# Shaping a helical minibinder against the dynein regulation protein LC7

The starting design is a 73-residue minibinder that lays its first helix across a largely helical face of the Streptomyces dynein regulation protein LC7, with its second helix adding contacts near one end. Every structure and outcome here is a computational prediction, and none comes from an assay.

Target sequence: MSTPDLAWLMTQLRNDLPGCHNVLLTSSDGLLRASDEHFERGKAETLAALCSSLVSSSLAFGKLYDEGRSLRTVVIDLKRHQLAVVNAGAGSILAVVADADADPAMIGTAMMQMVEKLAEHLGTAARAPERTSS

Starting binder: SKAKRRRDLEESRADFQLALKGFKRLLKKQKREHKAAGGKTKAQIQSYINIVKEAIKQAEGAIAFFEREIAAL

The two are predicted to dock like this:
Amino acid sequence: MSTPDLAWLMTQLRNDLPGCHNVLLTSSDGLLRASDEHFERGKAETLAALCSSLVSSSLAFGKLYDEGRSLRTVVIDLKRHQLAVVNAGAGSILAVVADADADPAMIGTAMMQMVEKLAEHLGTAARAPERTSS
Amino acid sequence: SKAKRRRDLEESRADFQLALKGFKRLLKKQKREHKAAGGKTKAQIQSYINIVKEAIKQAEGAIAFFEREIAAL
């Protein structure tokens, strides 16, 4: 799958998840890889970078209790919003911003389903056009 | 074990070093966009800059902590 339809997948997740405001995919270094079409670009880039640092802190926490890189999910619950962040594989991080009262179980399920879709697409991305070599 | 602890500390440091690099890259972009913008857009970009500057300080602190822990092994 080419990179154009990562944005489509993020938009699909946003639209399918009740109470969802925004969805993004970022690399472990905080470089935004894709975001839903409604995500204001500056905010998306800022959140992507923040997710990298958040995941770094969470992984370090994990090492106090668990072995290896044991992080599954990070949730931040704010007054009016919640953030959910998961490891999306292949050096990627998936993040969802939703209403504080959105159903966490629905968010978790939708994110895991998207991670499975991304694993298929990122696996085929290894054979995708090599834009940097052209 | 000492070897495991060293690996864990080095991984944590490396994770934060990547985050810091990302923040600095973004800050450079934000400053260029801020210079070119006006009105509400400029104020919005300034708010993002302020957030990223604070995040940079925090990442630098974390890196310094892990460097001290590694040196103490």

Each round makes one or more replacements in the template, meaning the best design so far, and is judged against it.

## The first helix and its neighbor

Round 1 combines p.Asp15Gln, p.Arg25Tyr and p.Glu33Gln. Binder Asp15 meets target Ser56 and forms a salt bridge with Arg69, binder Arg25 pairs with target Asp29 and touches Leu31, and binder Glu33 sits near the like-charged target Glu45. The set is expected to reduce affinity. No reliable binding mode emerges, and the lost salt bridges may outweigh any relief from repulsion.

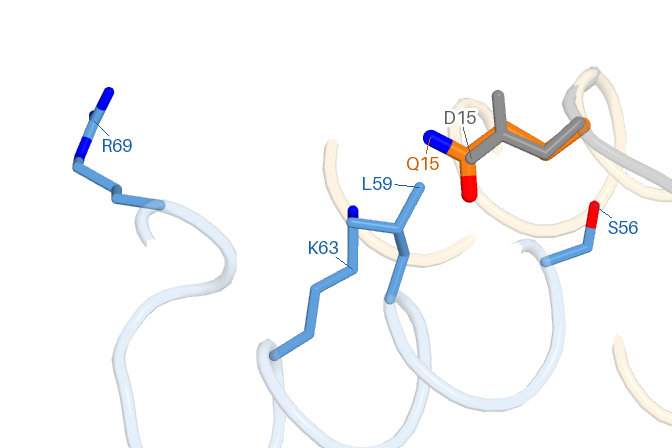
p.Asp15Gln beside target Ser56, Leu59, Lys63 and Arg69, with the old side chain gray, the new one orange and target residues blue. Throughout, dashed lines are the polar contacts of just the one model drawn; the text counts only contacts that most of the models share.

Round 2 tries p.Leu26Ala alone, at a leucine resting against target Glu45. Predicted affinity drops. The complex cannot be placed with confidence, but alanine is probably too short to cover the glutamate's nonpolar stem.

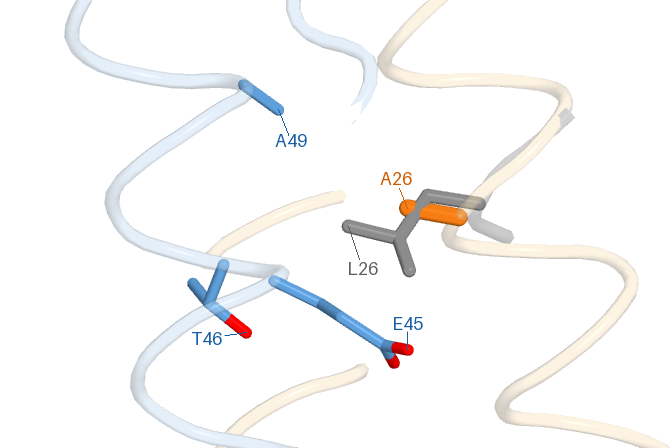
p.Leu26Ala near target Glu45, Thr46 and Ala49.

In round 3, p.Tyr48Ala replaces a second-helix tyrosine that hydrogen-bonds to target Glu40 and lies over Gly42 and Lys43. This is expected to reduce affinity. The binding mode is uncertain, though alanine can supply neither the ring's broad surface nor its hydroxyl.

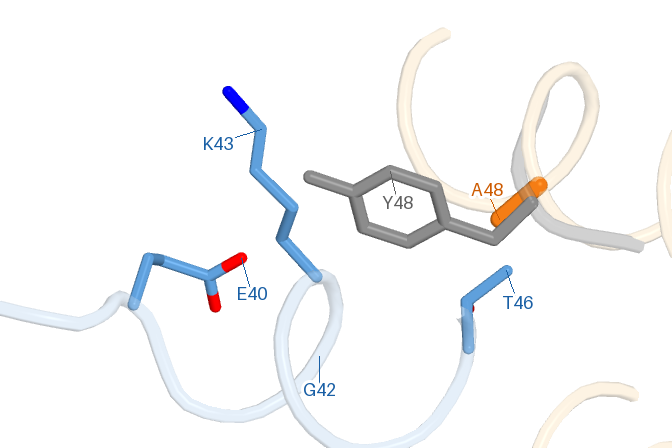
p.Tyr48Ala with target Glu40, Gly42, Lys43 and Thr46.

Round 4 makes p.Glu11Trp, where the glutamate forms salt bridges with target Lys63 and Arg69. A reduction in affinity is expected. No dependable structure results, but a bulky neutral ring is plausibly a poor partner for this basic patch.

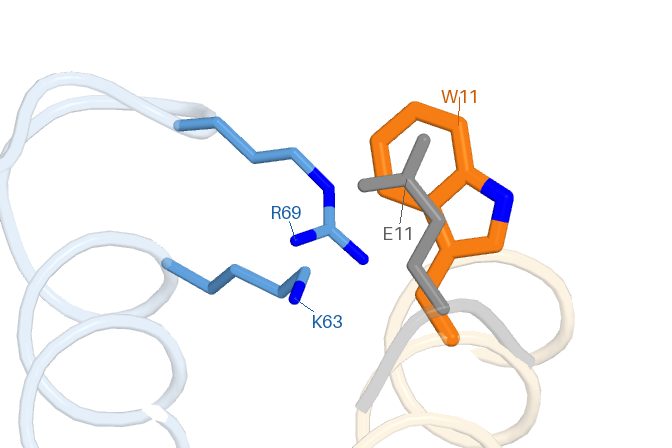
p.Glu11Trp facing target Lys63 and Arg69.

Round 5 brings p.Phe16Arg, p.Leu18Tyr and p.Arg25Asn. Binder Phe16 covers target Ser56 and Ser57, binder Leu18 leans on target Asp29, and binder Arg25 reaches target Asp29 and Leu31. Together they are expected to reduce affinity. With the docking unresolved, no single replacement can be blamed.

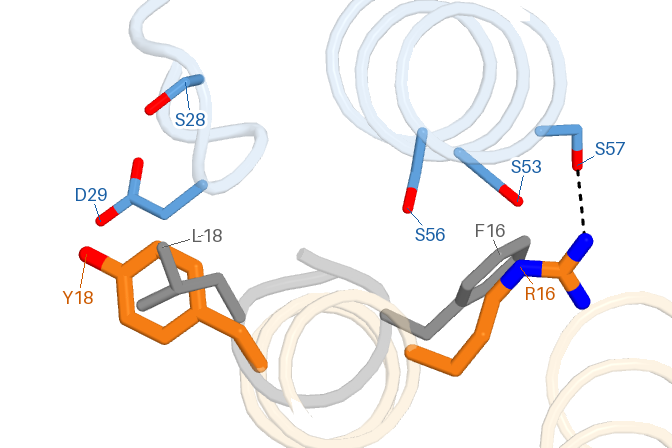
p.Phe16Arg and p.Leu18Tyr near target Ser28, Asp29, Ser53, Ser56 and Ser57.

Round 6 joins p.Ser12Trp, p.Arg25Val and p.Lys29Ser. Binder Ser12 hydrogen-bonds to target Lys63, and binder Arg25 still meets target Asp29 and Leu31. Binder Lys29 pairs with target Glu45, close to the positive Arg41. Expected affinity falls sharply. The model finds no trustworthy arrangement, perhaps because so many polar links go at once.

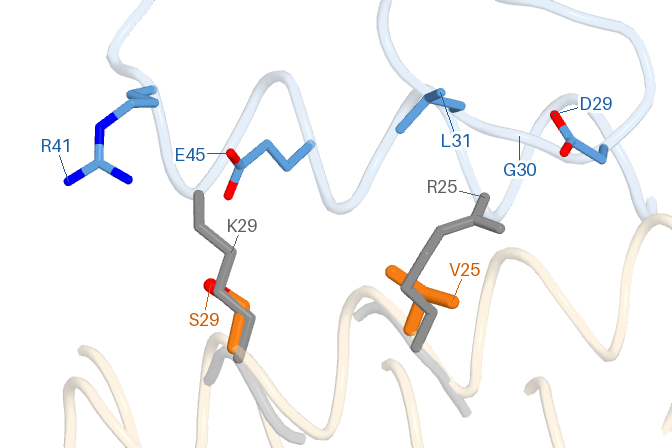
p.Arg25Val and p.Lys29Ser, overlaid on the template's pose, with target Asp29, Leu31, Arg41 and Glu45.

## The central serine patch

Round 7 tests p.Phe23Lys, at a ring lying against target Ala49, Leu50 and Ser53. The replacement is expected to enhance affinity, and it enters the template. The lysine rests along target Ala49 and hydrogen-bonds to that residue's backbone and to Ser52 and Ser53. Elsewhere, binder Arg25 loses its salt bridge to target Asp29, and binder Asp15 and Ala19 no longer nestle against target Ser56 and Ser53, respectively. Lysine likely suits this spot because its stem keeps some nonpolar contact while its amino group satisfies oxygens that a phenyl ring cannot.

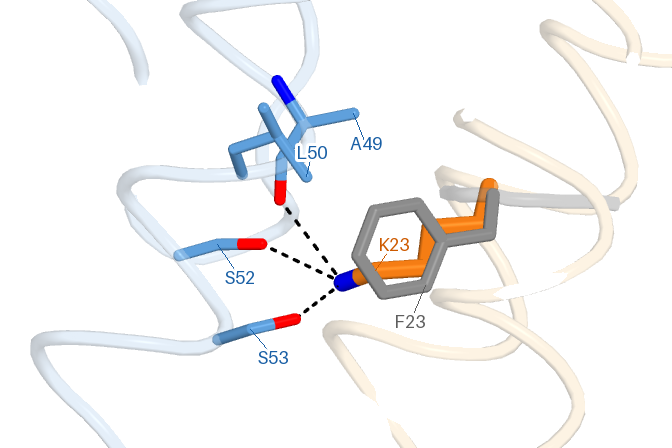
p.Phe23Lys among target Ala49, Leu50, Ser52 and Ser53.

Round 8 combines p.Leu18Asn, p.Ala19Thr and p.Ile51Thr. Binder Leu18 touches target Ser28 and Asp29, binder Ala19 touches target Ser52, and binder Ile51 touches target Thr46 and Leu50. An enhancement of affinity is expected, so all three are carried forward. Binder Asn18 hydrogen-bonds to target Ser28 while staying against Asp29, and binder Thr51 keeps the isoleucine's partners. Binder Thr19 bonds to target Ser52, which binder Lys23 lets go. Small polar groups seem to match this hydroxyl-rich surface, though the credit cannot be divided.

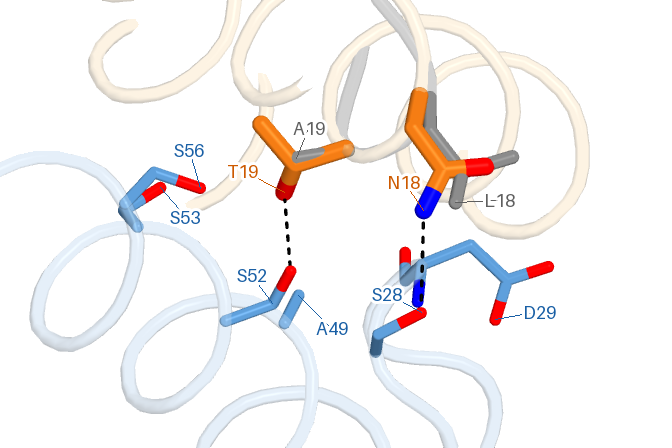
p.Ala19Thr and p.Leu18Asn with target Ser28, Asp29, Ser52 and Ser53.

Round 9 applies p.Glu11Asp, p.Thr19Leu and p.Phe66Pro. Binder Glu11 pairs with target Lys63, binder Thr19 bonds to target Ser52, and binder Phe66 grazes target Ala60. The trio is expected to reduce affinity greatly. No reliable complex is predicted. Aspartate has less reach, leucine has no hydroxyl and proline disrupts helices, so any of them could contribute.

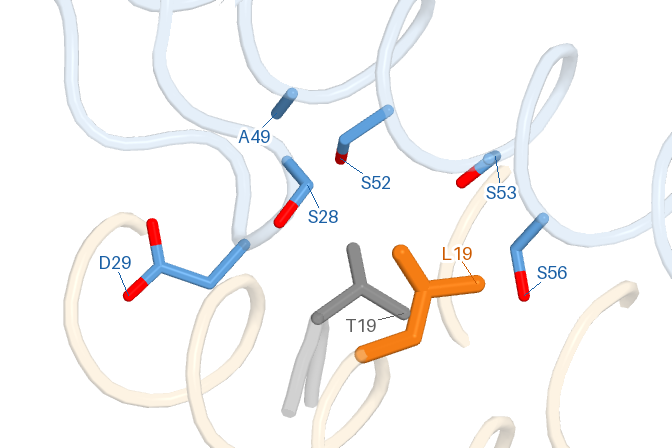
p.Thr19Leu near target Ala49, Ser52, Ser53 and Ser56.

## The two ends of the binding face

Round 10 makes p.Asp15Asn at the aspartate paired with target Arg69. It is expected to reduce affinity. The asparagine only brushes target Ser56 and Leu59, although binder Lys23 regains its bond to target Ser52. Since asparagine nearly matches aspartate in shape, the negative charge appears to be what matters.

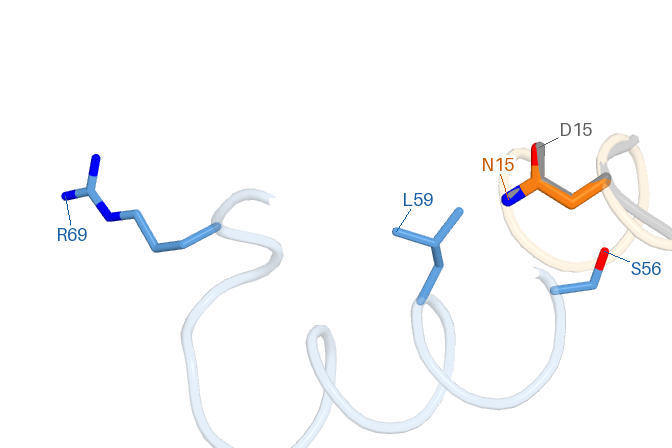
p.Asp15Asn with target Ser56, Leu59 and Arg69.

Round 11 groups p.Phe16Tyr, p.Leu26Lys and p.Tyr48Leu. Binder Phe16 lies on target Ser56 and Ser57, binder Leu26 on target Glu45, and binder Tyr48 on target Glu40, Gly42 and Lys43. A large reduction in affinity is expected. The binding mode is unclear, but positions 26 and 48 have each proved sensitive alone and may be responsible.

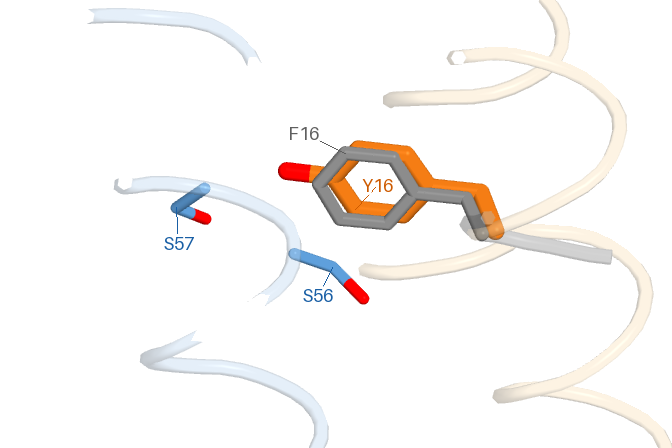
p.Phe16Tyr, overlaid on the template's pose, beside target Ser56 and Ser57.

Round 12 tries p.Leu26Phe at the binder's contact with target Glu45. Predicted affinity declines steeply, and no convincing pose is found. With alanine also disfavored, the site seems to need leucine's particular size and shape, beyond simple hydrophobicity.

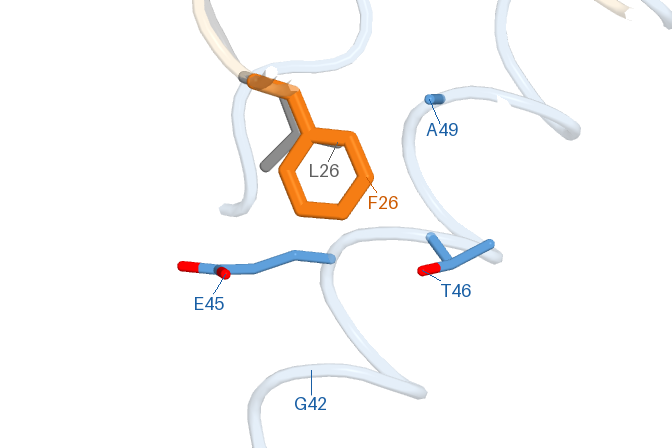
p.Leu26Phe near target Gly42, Glu45, Thr46 and Ala49.

Round 13 puts p.Asp15Leu at the salt bridge to target Arg69. This is expected to reduce affinity substantially. The leucine settles against target Leu59, but that nonpolar contact apparently cannot repay the lost charge pairing, consistent with the glutamine and asparagine variants.

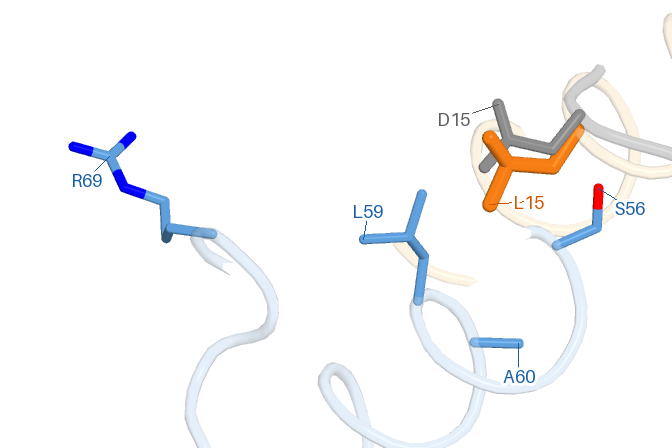
p.Asp15Leu with target Ser56, Leu59, Ala60 and Arg69.

## The loop around target Leu31

Round 14 tests p.Arg25Val by itself, in a template where the arginine touches only target Leu31. The change is expected to enhance affinity and is kept. Valine preserves that contact. With the salt bridge to target Asp29 already gone, a compact hydrophobic group probably serves better than a long, flexible, charged one. The same replacement appeared in round 6, with other changes and a different template, which shows how little a group's result says about each member.

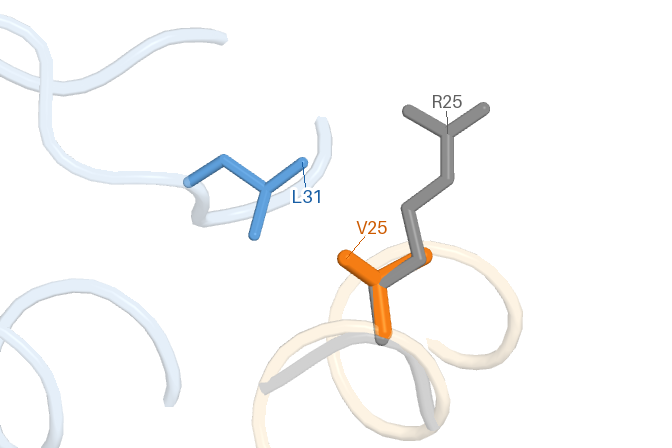
p.Arg25Val next to target Leu31.

Round 15 combines p.Lys4Ile, p.Val25Ile and p.Ala62Met. Binder Val25 touches target Leu31, while binder Lys4 and Ala62 have no persistent partner on the target. Affinity is expected to rise, and this variant becomes the template. Binder Ile25 stays on target Leu31, the other two new residues make no lasting contact, and binder Glu11 loses a pairing with target Arg69 that the previous template showed. Isoleucine may cover the leucine more fully, but the contacts do not explain the gain.

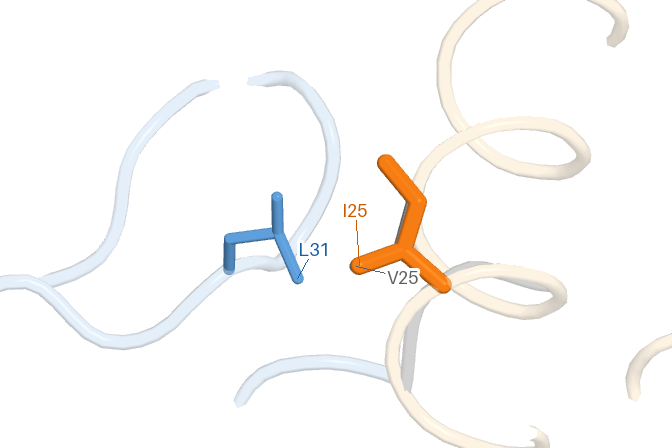
p.Val25Ile next to target Leu31.

## The acidic and basic patches

Round 16 makes p.Leu26Thr, p.Tyr48Asn and p.Phe66Met. Binder Leu26 rests on target Glu45, binder Tyr48 bonds to target Glu40 and covers Gly42 and Lys43, and binder Phe66 skims target Ala60. These are expected to reduce affinity markedly. Binder Thr26 only grazes target Leu31 and Glu45, binder Asn48 makes faint contact with target Gly42, Lys43 and Thr46, and binder Met66 has no stable partner. Binder Lys29 settles against target Glu45, but binder Asp15 loses its salt bridge to target Arg69. The smaller side chains likely leave the interface underfilled.

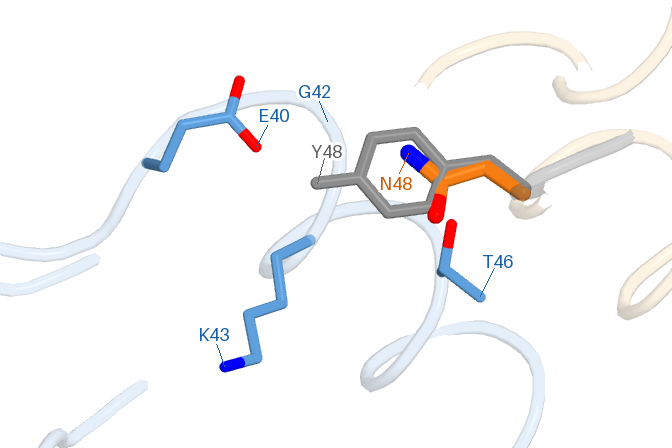
p.Tyr48Asn with target Glu40, Gly42, Lys43 and Thr46.

Round 17 brings p.Asp8Glu, p.Glu11Arg and p.Val52Asp. Binder Asp8 touches target Lys63, binder Glu11 forms a salt bridge with that same lysine, and binder Val52 lightly meets target Thr46. The expected result is a severe loss of affinity. No credible docking emerges. Arginine would bring positive charge to a basic patch, and aspartate at 52 might unsettle the binder's fold, but neither effect is isolated.

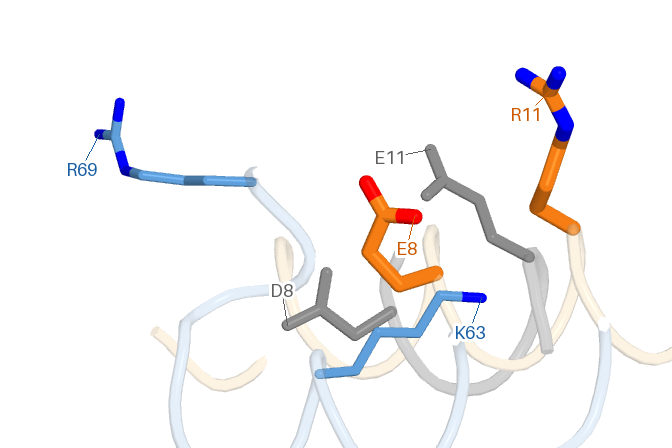
p.Glu11Arg and p.Asp8Glu facing target Lys63 and Arg69.

## What the target favors

The best design overall comes from round 15 and carries p.Lys4Ile, p.Leu18Asn, p.Ala19Thr, p.Phe23Lys, p.Arg25Ile, p.Ile51Thr and p.Ala62Met. Its predicted affinity is far higher than that of the starting design, and its interface is modelled with confidence.

Final binder: SKAIRRRDLEESRADFQNTLKGKKILLKKQKREHKAAGGKTKAQIQSYINTVKEAIKQAEGMIAFFEREIAAL

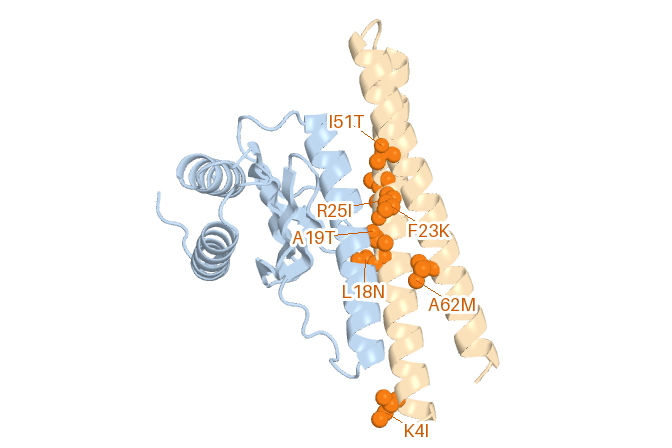
The final complex, with the target pale blue, the binder pale orange and side chains that differ from the start as orange spheres.

The predictions favor acidic residues at binder positions 11 and 15, facing target Lys63 and Arg69. In the middle they favor hydrogen-bonding side chains, most clearly binder Lys23 against target Ala49 and Ser53. Binder Asn18 and Thr19, which reach target Ser28 and Ser52, are supported only as a group with Thr51.

Close packing appears to carry much of the rest: valine or isoleucine at binder position 25 against target Leu31, leucine at 26 against target Glu45, and tyrosine at 48 across target Glu40, Gly42 and Lys43. Binder Phe16, Lys29 and Gln30 also remain in the interface, but none is tested alone. The predictions argue against removing the negative charge at 11 or 15, shrinking Tyr48, or making Leu26 smaller or bulkier.